The target is NHL-repeat-containing protein 4, and the binder is a small designed protein.

Target sequence: MIGTYSGPRYVSPVPSGGFVVTEECGDVKVFMSSRKLLCSLSSKYGHQFGNPAGVCVDMEGSILVADEQHRTVHLFPEHGDPVCLVSTGLRKPAGIACSSFGHLFVADTGENCVKVFKYCVRPLYRPTNAAAPCADPNQKPRRGVGLVPLQPR

Starting binder sequence: GKSLAEIVFEAIFRGSASFEEVIEFLRKNNIKFERKGDILIVYDKDGRPILRIERESDDELVIYPVPQ

Computed backbone of the complex, before any changes:
Amino acid sequence: MIGTYSGPRYVSPVPSGGFVVTEECGDVKVFMSSRKLLCSLSSKYGHQFGNPAGVCVDMEGSILVADEQHRTVHLFPEHGDPVCLVSTGLRKPAGIACSSFGHLFVADTGENCVKVFKYCVRPLYRPTNAAAPCADPNQKPRRGVGLVPLQPR
Amino acid sequence: GKSLAEIVFEAIFRGSASFEEVIEFLRKNNIKFERKGDILIVYDKDGRPILRIERESDDELVIYPVPQ
């Protein structure tokens, strides 16, 4: 029922199309650009959110979500189980962003700072193949990033 | 327009977020700063501090905006 929905907290575009939304009701939902619901992260991954806040999608199509209640940031890959990227050092995580160099920026309104974490040190042999993370054949999968060498200085 | 603090944040976001590369960015762009070990204090053109950047570990920086 639209009138009882408290509204989204944060929204991030998905580079392959569509967008992802964090909700005060404790879920994170992925939509097509047409606004059709593709999936719920809690259902798809069996993940219990406390109070999801900032969200972003990285170059590999993984969805990163800050949780204000749990004081965490989790990464939800297209394939496999969620990974807790940050579990300590956060007071009140709010907005987040990820860079093309595998860094995660977390605005912490409880400490009035921005914390920058290096999270993506891709294994030399861990291919990421594009596949629909949800059961929607119209959603374009993220382009796979195969072996990614360490970036020289 | 963009503040100097916003310019520094954008440079970190768009580049490598290593402590040493932040220092190199500040030098290249003639941005006044002071380094004390794992802490950088960035100053505006009037000599007021605008950011404190701390290296928490090899994988973490913490950026504290200084209120103007």

Both the structures and the binding changes discussed here are computed, not measured: a model predicts each complex, and binding is judged from the predicted interface.

Take the starting design as our template, the best binder so far. Does D58W/L61I, one substitution in a loop and one in the last strand, weaken binding?

Prediction: Yes, it does. In the template, the binder's L61 makes a backbone H-bond to the target's V116 and rests its side chain against it, while D58 only grazes the target's K118. For the variant, the model finds no placement it can trust, so its new contacts can't be read. Swapping a small charged D58 for a large aromatic may be disruptive, but the pair was tried together and the blame can't be divided. The template stays.

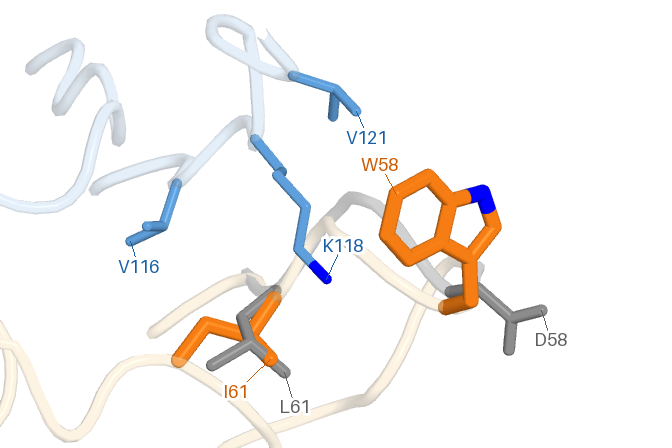
D58W/L61I laid onto the earlier design's pose, old side chains gray, new ones orange, and the target's V116, K118 and V121 blue. Only one of the repeated predictions is pictured each time, with dashes for its possible hydrogen bonds; only those that persist from model to model count as bonds in the text.

Does F13I/D59Q make this binder a better binder? F13 sits in the first helix, D59 in the loop before the last strand.

Prediction: No, a worse one. The binder's F13 lies against the target's A97, C98, S99 and F105, and D59 holds K118 through a backbone H-bond as well as side-chain contact. The variant has no reliable pose to compare. I13 is still greasy but lacks the aromatic ring, which may matter beside the target's F105. D59Q changed too, so this remains a suspicion, and the template is unchanged.

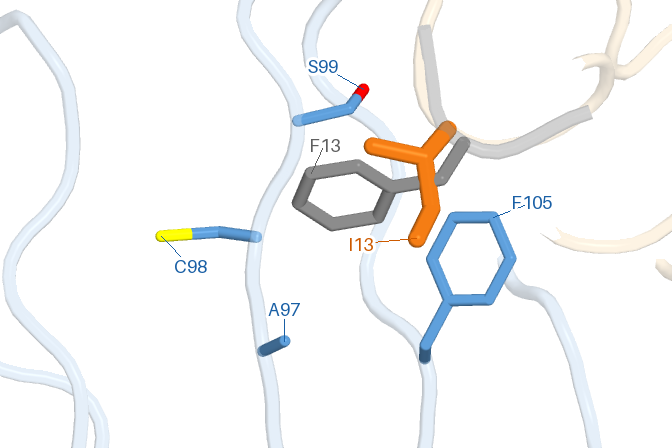
F13I laid onto the earlier design's pose, near the target's A97, C98, S99 and F105.

Claim: the F9M/E60I variant is a better binder than the template. Agree or disagree? Position 9 is in the first helix, position 60 in the last strand.

Prediction: Agree, it binds better. The contact partners hardly change: M9 touches the target's V114 as F9 did, and I60 covers F117 as E60 did, although the whole pose moves. A plausible reason is that a greasy I60 suits F117 better than a charged E60. The candidate doesn't tell us how much M9 adds. Both substitutions enter the template.

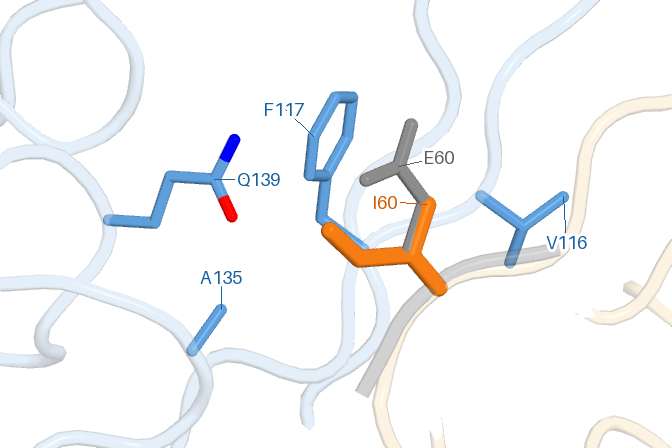
E60I, with the old binder laid onto the new pose, near the target's V116, F117, A135 and Q139.

Does F13Y/I63L, helix and last strand together, weaken binding?

Prediction: Yes, it does. Yet Y13 keeps the template's contacts with the target's C98, S99 and F105, and L63 keeps the backbone H-bond to V114 while adding side-chain contact with V114 and V116. What disappears is M9's contact with V114. Tyrosine's extra hydroxyl may sit less comfortably than plain phenylalanine in this mostly greasy spot, though I63L could equally be at fault. Neither is kept.

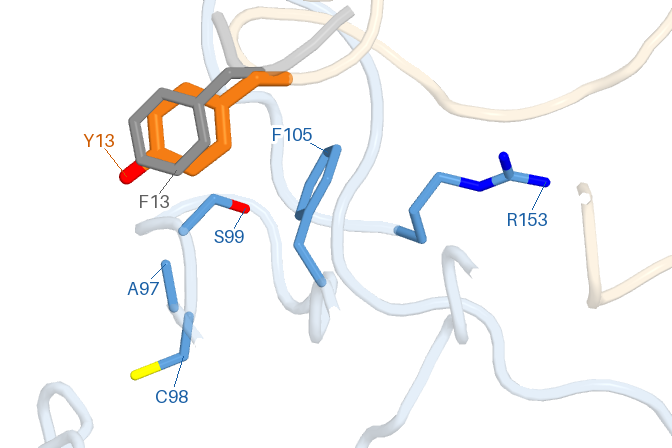
F13Y in the first helix, near the target's A97, C98, S99, F105 and R153.

Does L61V/I63H make this binder a better binder? Both positions are in the last strand.

Prediction: No, a much worse one. The template's L61 and I63 make backbone H-bonds to the target's V116 and V114, and L61 also presses on V116. With both replaced, the model no longer commits to a pose. A polar H63 looks like a poor match for greasy V114, but V61, smaller than leucine, may contribute as well. The template stands.

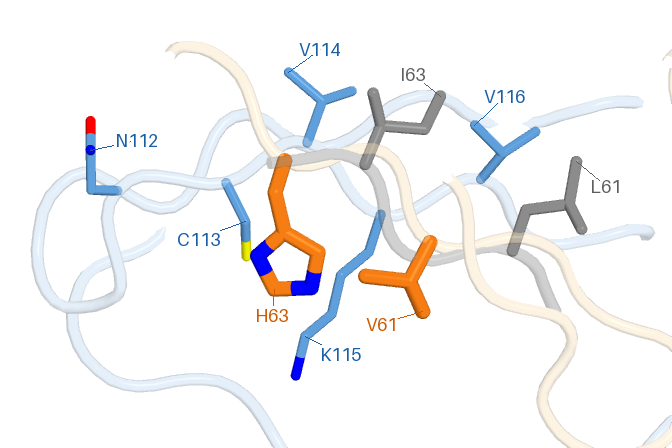
L61V/I63H laid onto the earlier design's pose, near the target's N112, C113, V114, K115 and V116.

Claim: the L61F variant is a better binder than the template. Agree or disagree?

Prediction: Disagree; it binds far worse. This substitution comes alone, so the loss belongs to it. L61 pairs with the target's V116 through its backbone and covers it with its side chain; with F61, no dependable pose emerges. Both residues are greasy, so greasiness isn't the issue. The larger, rigid ring is the likelier problem. L61 remains.

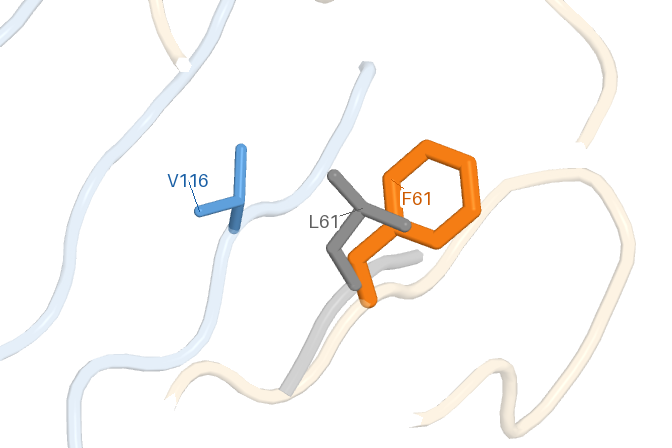
L61F in the last strand, near the target's V116.

Does L61Y/Y64F weaken binding? Again, both positions lie in the last strand.

Prediction: Yes, and severely. In the template, L61 holds the target's V116 and Y64 rests on C113. The variant gives no trustworthy arrangement in which to look for either contact. Y61 brings a bulky ring plus a polar hydroxyl to a place held by leucine, which is a reasonable suspect. Y64F removes a hydroxyl at the same time, so its share is unknown. Neither goes forward.

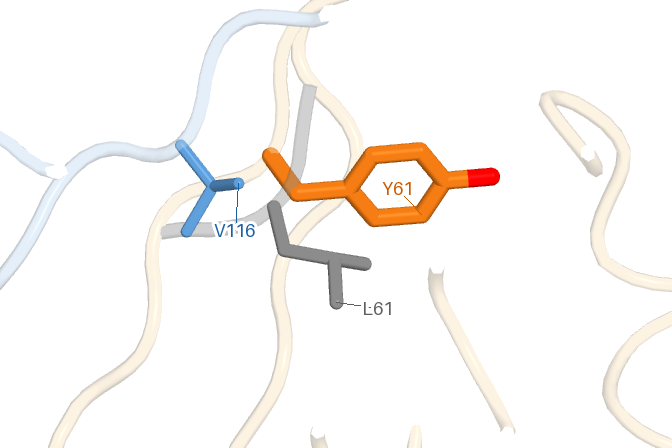
L61Y in the last strand, near the target's V116.

Does S16N make this binder a better binder? Position 16 is in the loop after the first helix.

Prediction: Yes, a much better one. And here is the puzzle: neither S16 nor N16 makes a steady contact with the target. The pose shifts, so the effect may be indirect, perhaps through the loop itself, but the contacts don't explain it. Since nothing else changed, the predicted gain does belong to this substitution. N16 joins the template.

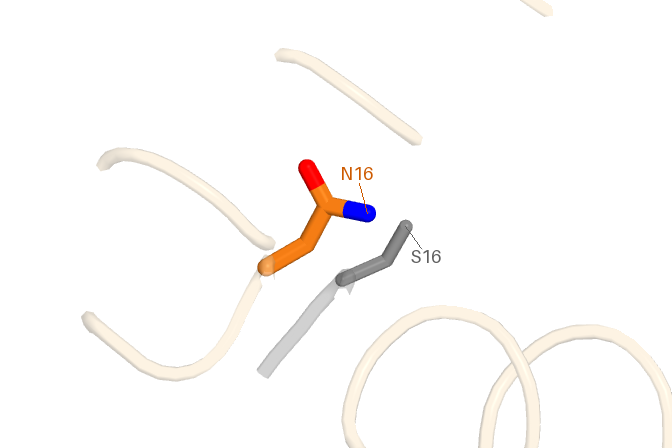
S16N in the loop after the first helix, with no target residue close enough to be drawn.

Claim: the G15A variant is a better binder than the template. Agree or disagree? This is the loop residue just before N16.

Prediction: Disagree; it binds far worse. G15 comes only slightly near the target's F101, and A15 brushes F101 and H103 just as lightly, while the pose moves. So a little extra contact brings no benefit. Glycine allows a backbone more freedom than alanine does, and this loop may need that freedom. G15 stays.

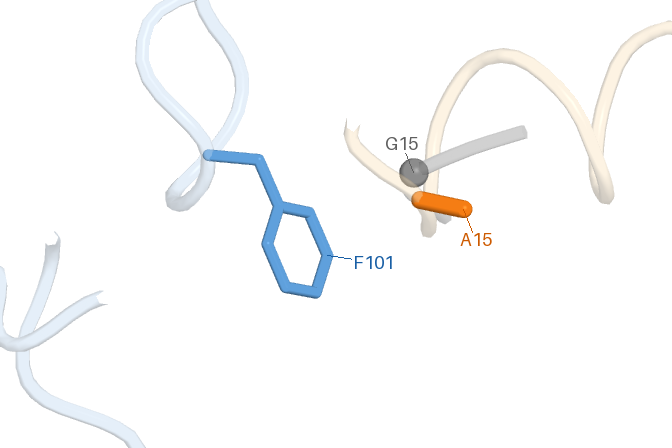
G15A in the loop after the first helix, near the target's F101.

Does F13M/Y64W weaken binding?

Prediction: Yes, by a wide margin. M13 keeps the target's F105 but loses C98 and S99, both of which F13 touches in the template. W64 still rests on C113, as Y64 does. The visible loss is therefore at position 13, where methionine has no aromatic ring to offer. Even so, tryptophan's greater bulk could also cost something, and the pair can't be separated. The template is kept.

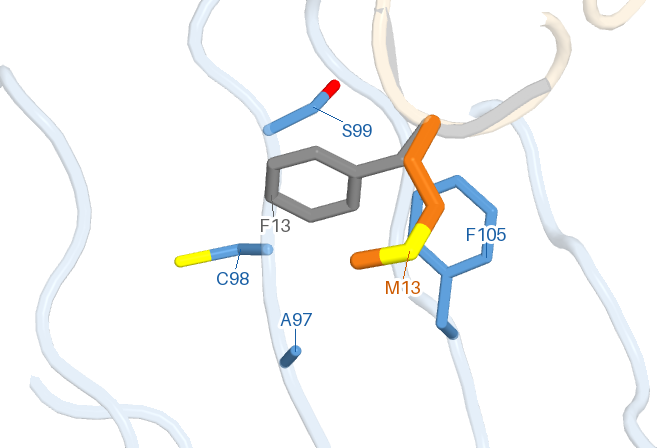
F13M in the first helix, near the target's A97, C98, S99 and F105.

Does I12A/I63V make this binder a better binder? One position is in the first helix, the other in the last strand.

Prediction: No, a far worse one. I12 covers the target's F105, and I63 makes a backbone H-bond to V114. The variant's pose is too uncertain to say what survives. Alanine offers much less greasy surface than isoleucine, a sensible reason for trouble next to F105. I63V is a milder trim, but it isn't cleared. Both original residues remain.

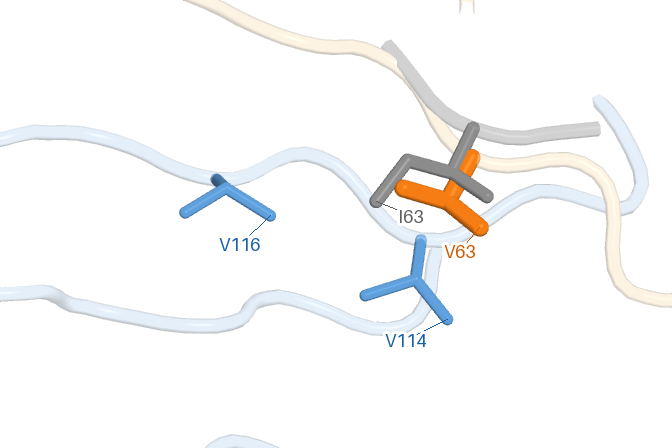
I63V in the last strand, near the target's V114 and V116.

Claim: the I60L/P65A variant is a better binder than the template. Agree or disagree? Both positions are in the last strand.

Prediction: Disagree; it's about equal. L60 keeps I60's contact with the target's F117 and adds K115. A65 gives up the faint touch that P65 has with N112, and the pose shifts. Leucine and isoleucine are similar in size and greasiness, which may be why so little changes, though two small opposite effects could also cancel. The template isn't replaced.

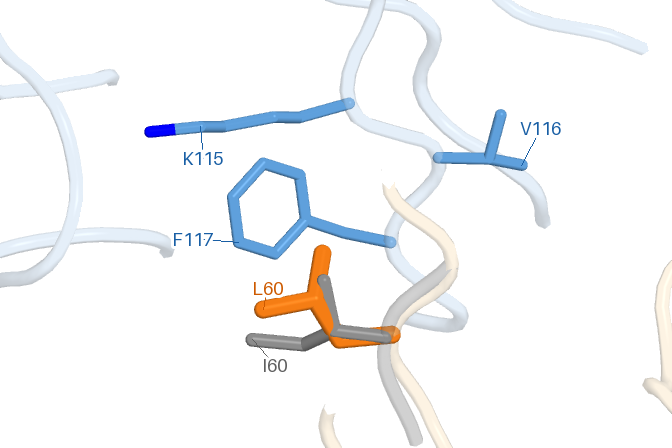
I60L, with the old binder laid onto the new pose, near the target's K115, V116 and F117.

Does I12Y/I63L weaken binding?

Prediction: Yes, it weakens it greatly. The template has I12 against the target's F105 and I63 in its backbone H-bond to V114, and the variant leaves no firm pose in which to find them. Y12 is larger and more polar than isoleucine, so it may not fit the space facing F105. I63L shares the suspicion. The template carries on as it was.

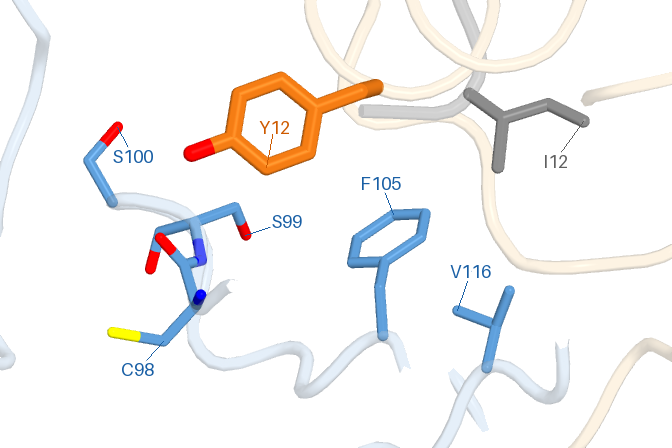
I12Y laid onto the earlier design's pose, near the target's C98, S99, S100, F105 and V116.

Does F13L/S18F make this binder a better binder? S18 is in the loop after the first helix.

Prediction: No, a far worse one. Yet contacts are gained: F18 reaches the target's H103 and K118, where S18 has no steady partner, and D59 forms a salt bridge with K118. Meanwhile L13 keeps F105 but loses C98 and S99, and the pose shifts. The new contacts evidently don't make up for whatever is lost, perhaps the aromatic ring at 13. Neither substitution is adopted.

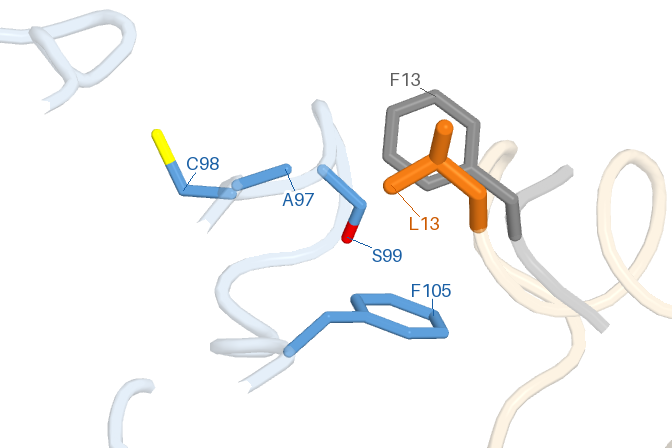
F13L in the first helix, near the target's A97, C98, S99 and F105.

Claim: the F13I/L61F variant is a better binder than the template. Agree or disagree?

Prediction: Disagree; it binds far worse. F61 does keep the backbone H-bond to the target's V116. I13 exchanges C98 and S99 for F101 and H103, holding on to F105. Around it, M9 gains F105, while I12 loses F105 and A17 loses H103. One keeps the strand pairing, then, and still loses binding, perhaps because the new side chains fill the space differently. The template stays.

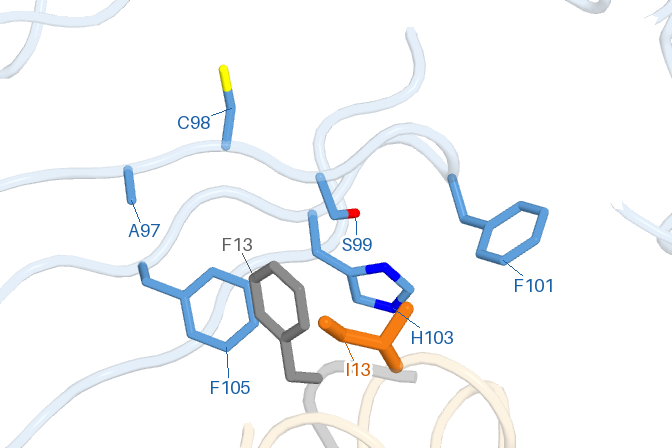
F13I in the first helix, near the target's A97, C98, S99, F101, H103 and F105.

Does F13L, on its own, weaken binding?

Prediction: Yes, it does, and heavily. Here nothing else shares the blame. L13 still meets the target's F105, but the contacts with C98 and S99 are gone and the pose moves. Leucine is greasy enough; what it lacks is phenylalanine's broad aromatic ring, the likely reason for the loss. F13 remains.

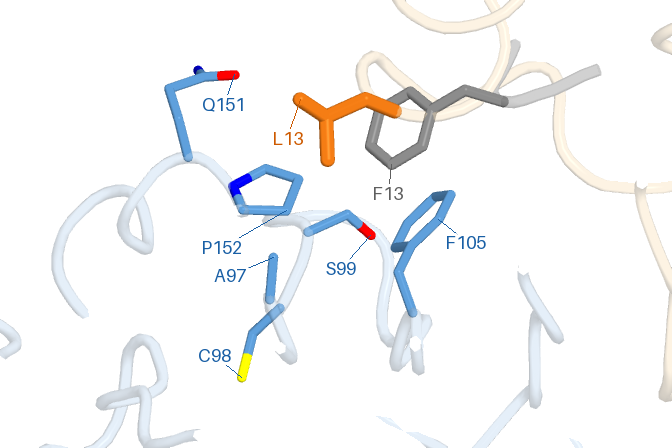
F13L in the first helix, near the target's A97, C98, S99, F105, Q151 and P152.

Does E56K/D59N make this binder a better binder? Position 56 is in the third strand, position 59 in the loop that follows.

Prediction: Yes, it does. In the current template D59 leans on the target's L150; N59 instead makes a backbone H-bond to K118 and rests against it. Position 56 has no steady target contact before or after. The visible change is at 59, but E56K also turns a negative charge positive, and its share is unknown. Both substitutions enter the template.

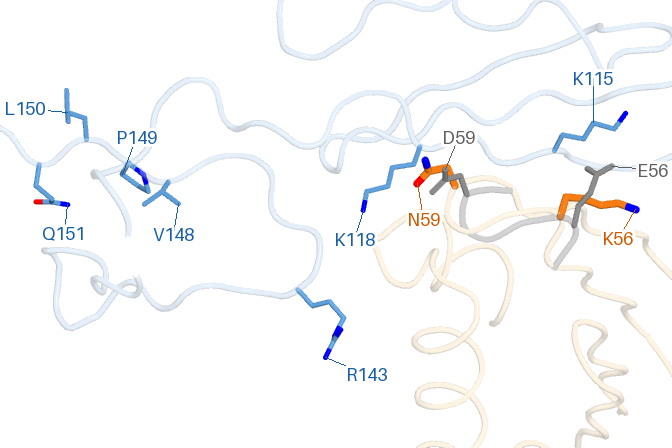
E56K/D59N, near the target's K115, K118, R143, V148, P149, L150 and Q151.

Claim: the Y64I variant is a better binder than the template. Agree or disagree?

Prediction: Disagree; it binds worse. Y64 rests firmly on the target's C113, whereas I64 only skims C113 and N112. Isoleucine is greasy but has no ring, and that smaller reach may explain the weaker contact. With a single substitution, the loss is its own. Y64 stays.

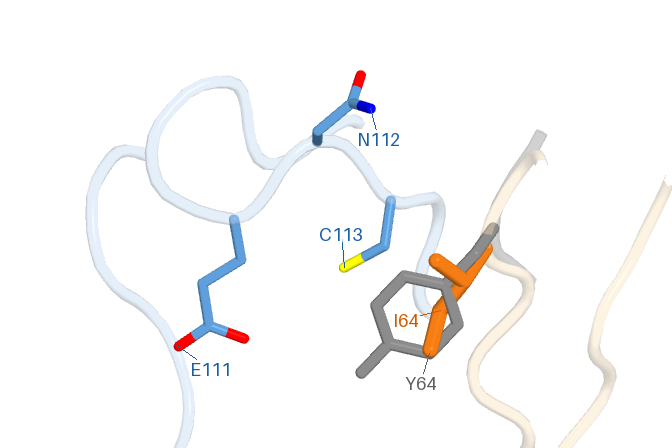
Y64I in the last strand, near the target's E111, N112 and C113.

So which design finishes as the best? It is the starting binder with F9M, S16N, E56K, D59N and E60I, and its predicted binding is far better than the start's.

Final binder sequence: GKSLAEIVMEAIFRGNASFEEVIEFLRKNNIKFERKGDILIVYDKDGRPILRIERKSDNILVIYPVPQ

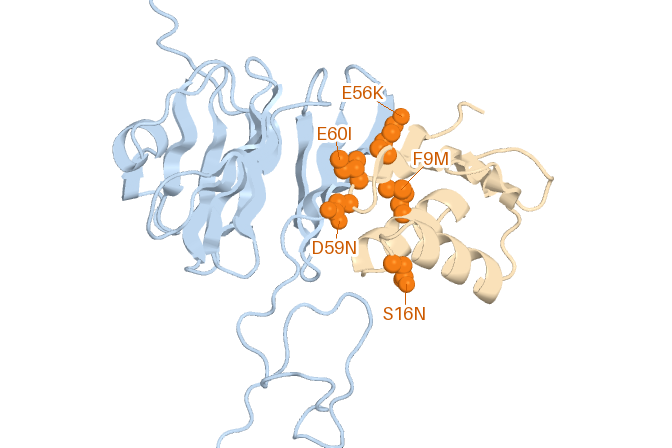
The whole final complex, target pale blue and binder pale orange, with the substituted side chains as orange spheres.

What, then, does this target want from a binder? The predictions favor a greasy first helix set against a last strand that pairs with the target's own strand.

In the helix, F13 is the clearest case. Leucine alone costs a great deal, and isoleucine, methionine and tyrosine each appear only in losing pairs. Keep phenylalanine against C98, S99 and F105. At position 12, isoleucine facing F105 is favored; alanine and tyrosine both fail, though always alongside a change at 63. M9 suits V114, but its own contribution was never isolated.

In the strand, keep L61, whose backbone pairs with V116. Phenylalanine alone is badly predicted there, and valine, isoleucine and tyrosine fare no better in pairs. Keep I63 opposite V114, with the caution that its replacements were never tested alone. Position 60 wants a greasy side chain over F117, and isoleucine and leucine look interchangeable. At 64, tyrosine on C113 beats isoleucine.

In the loops, G15 and N16 matter despite making little or no target contact, so leave them alone. N59 beside K118 looks favorable, with E56K sharing the credit.

What should one avoid? Large rings at 61, ringless side chains at 13, and the belief that more contacts must mean tighter binding: several candidates gain contacts and are still predicted to bind worse.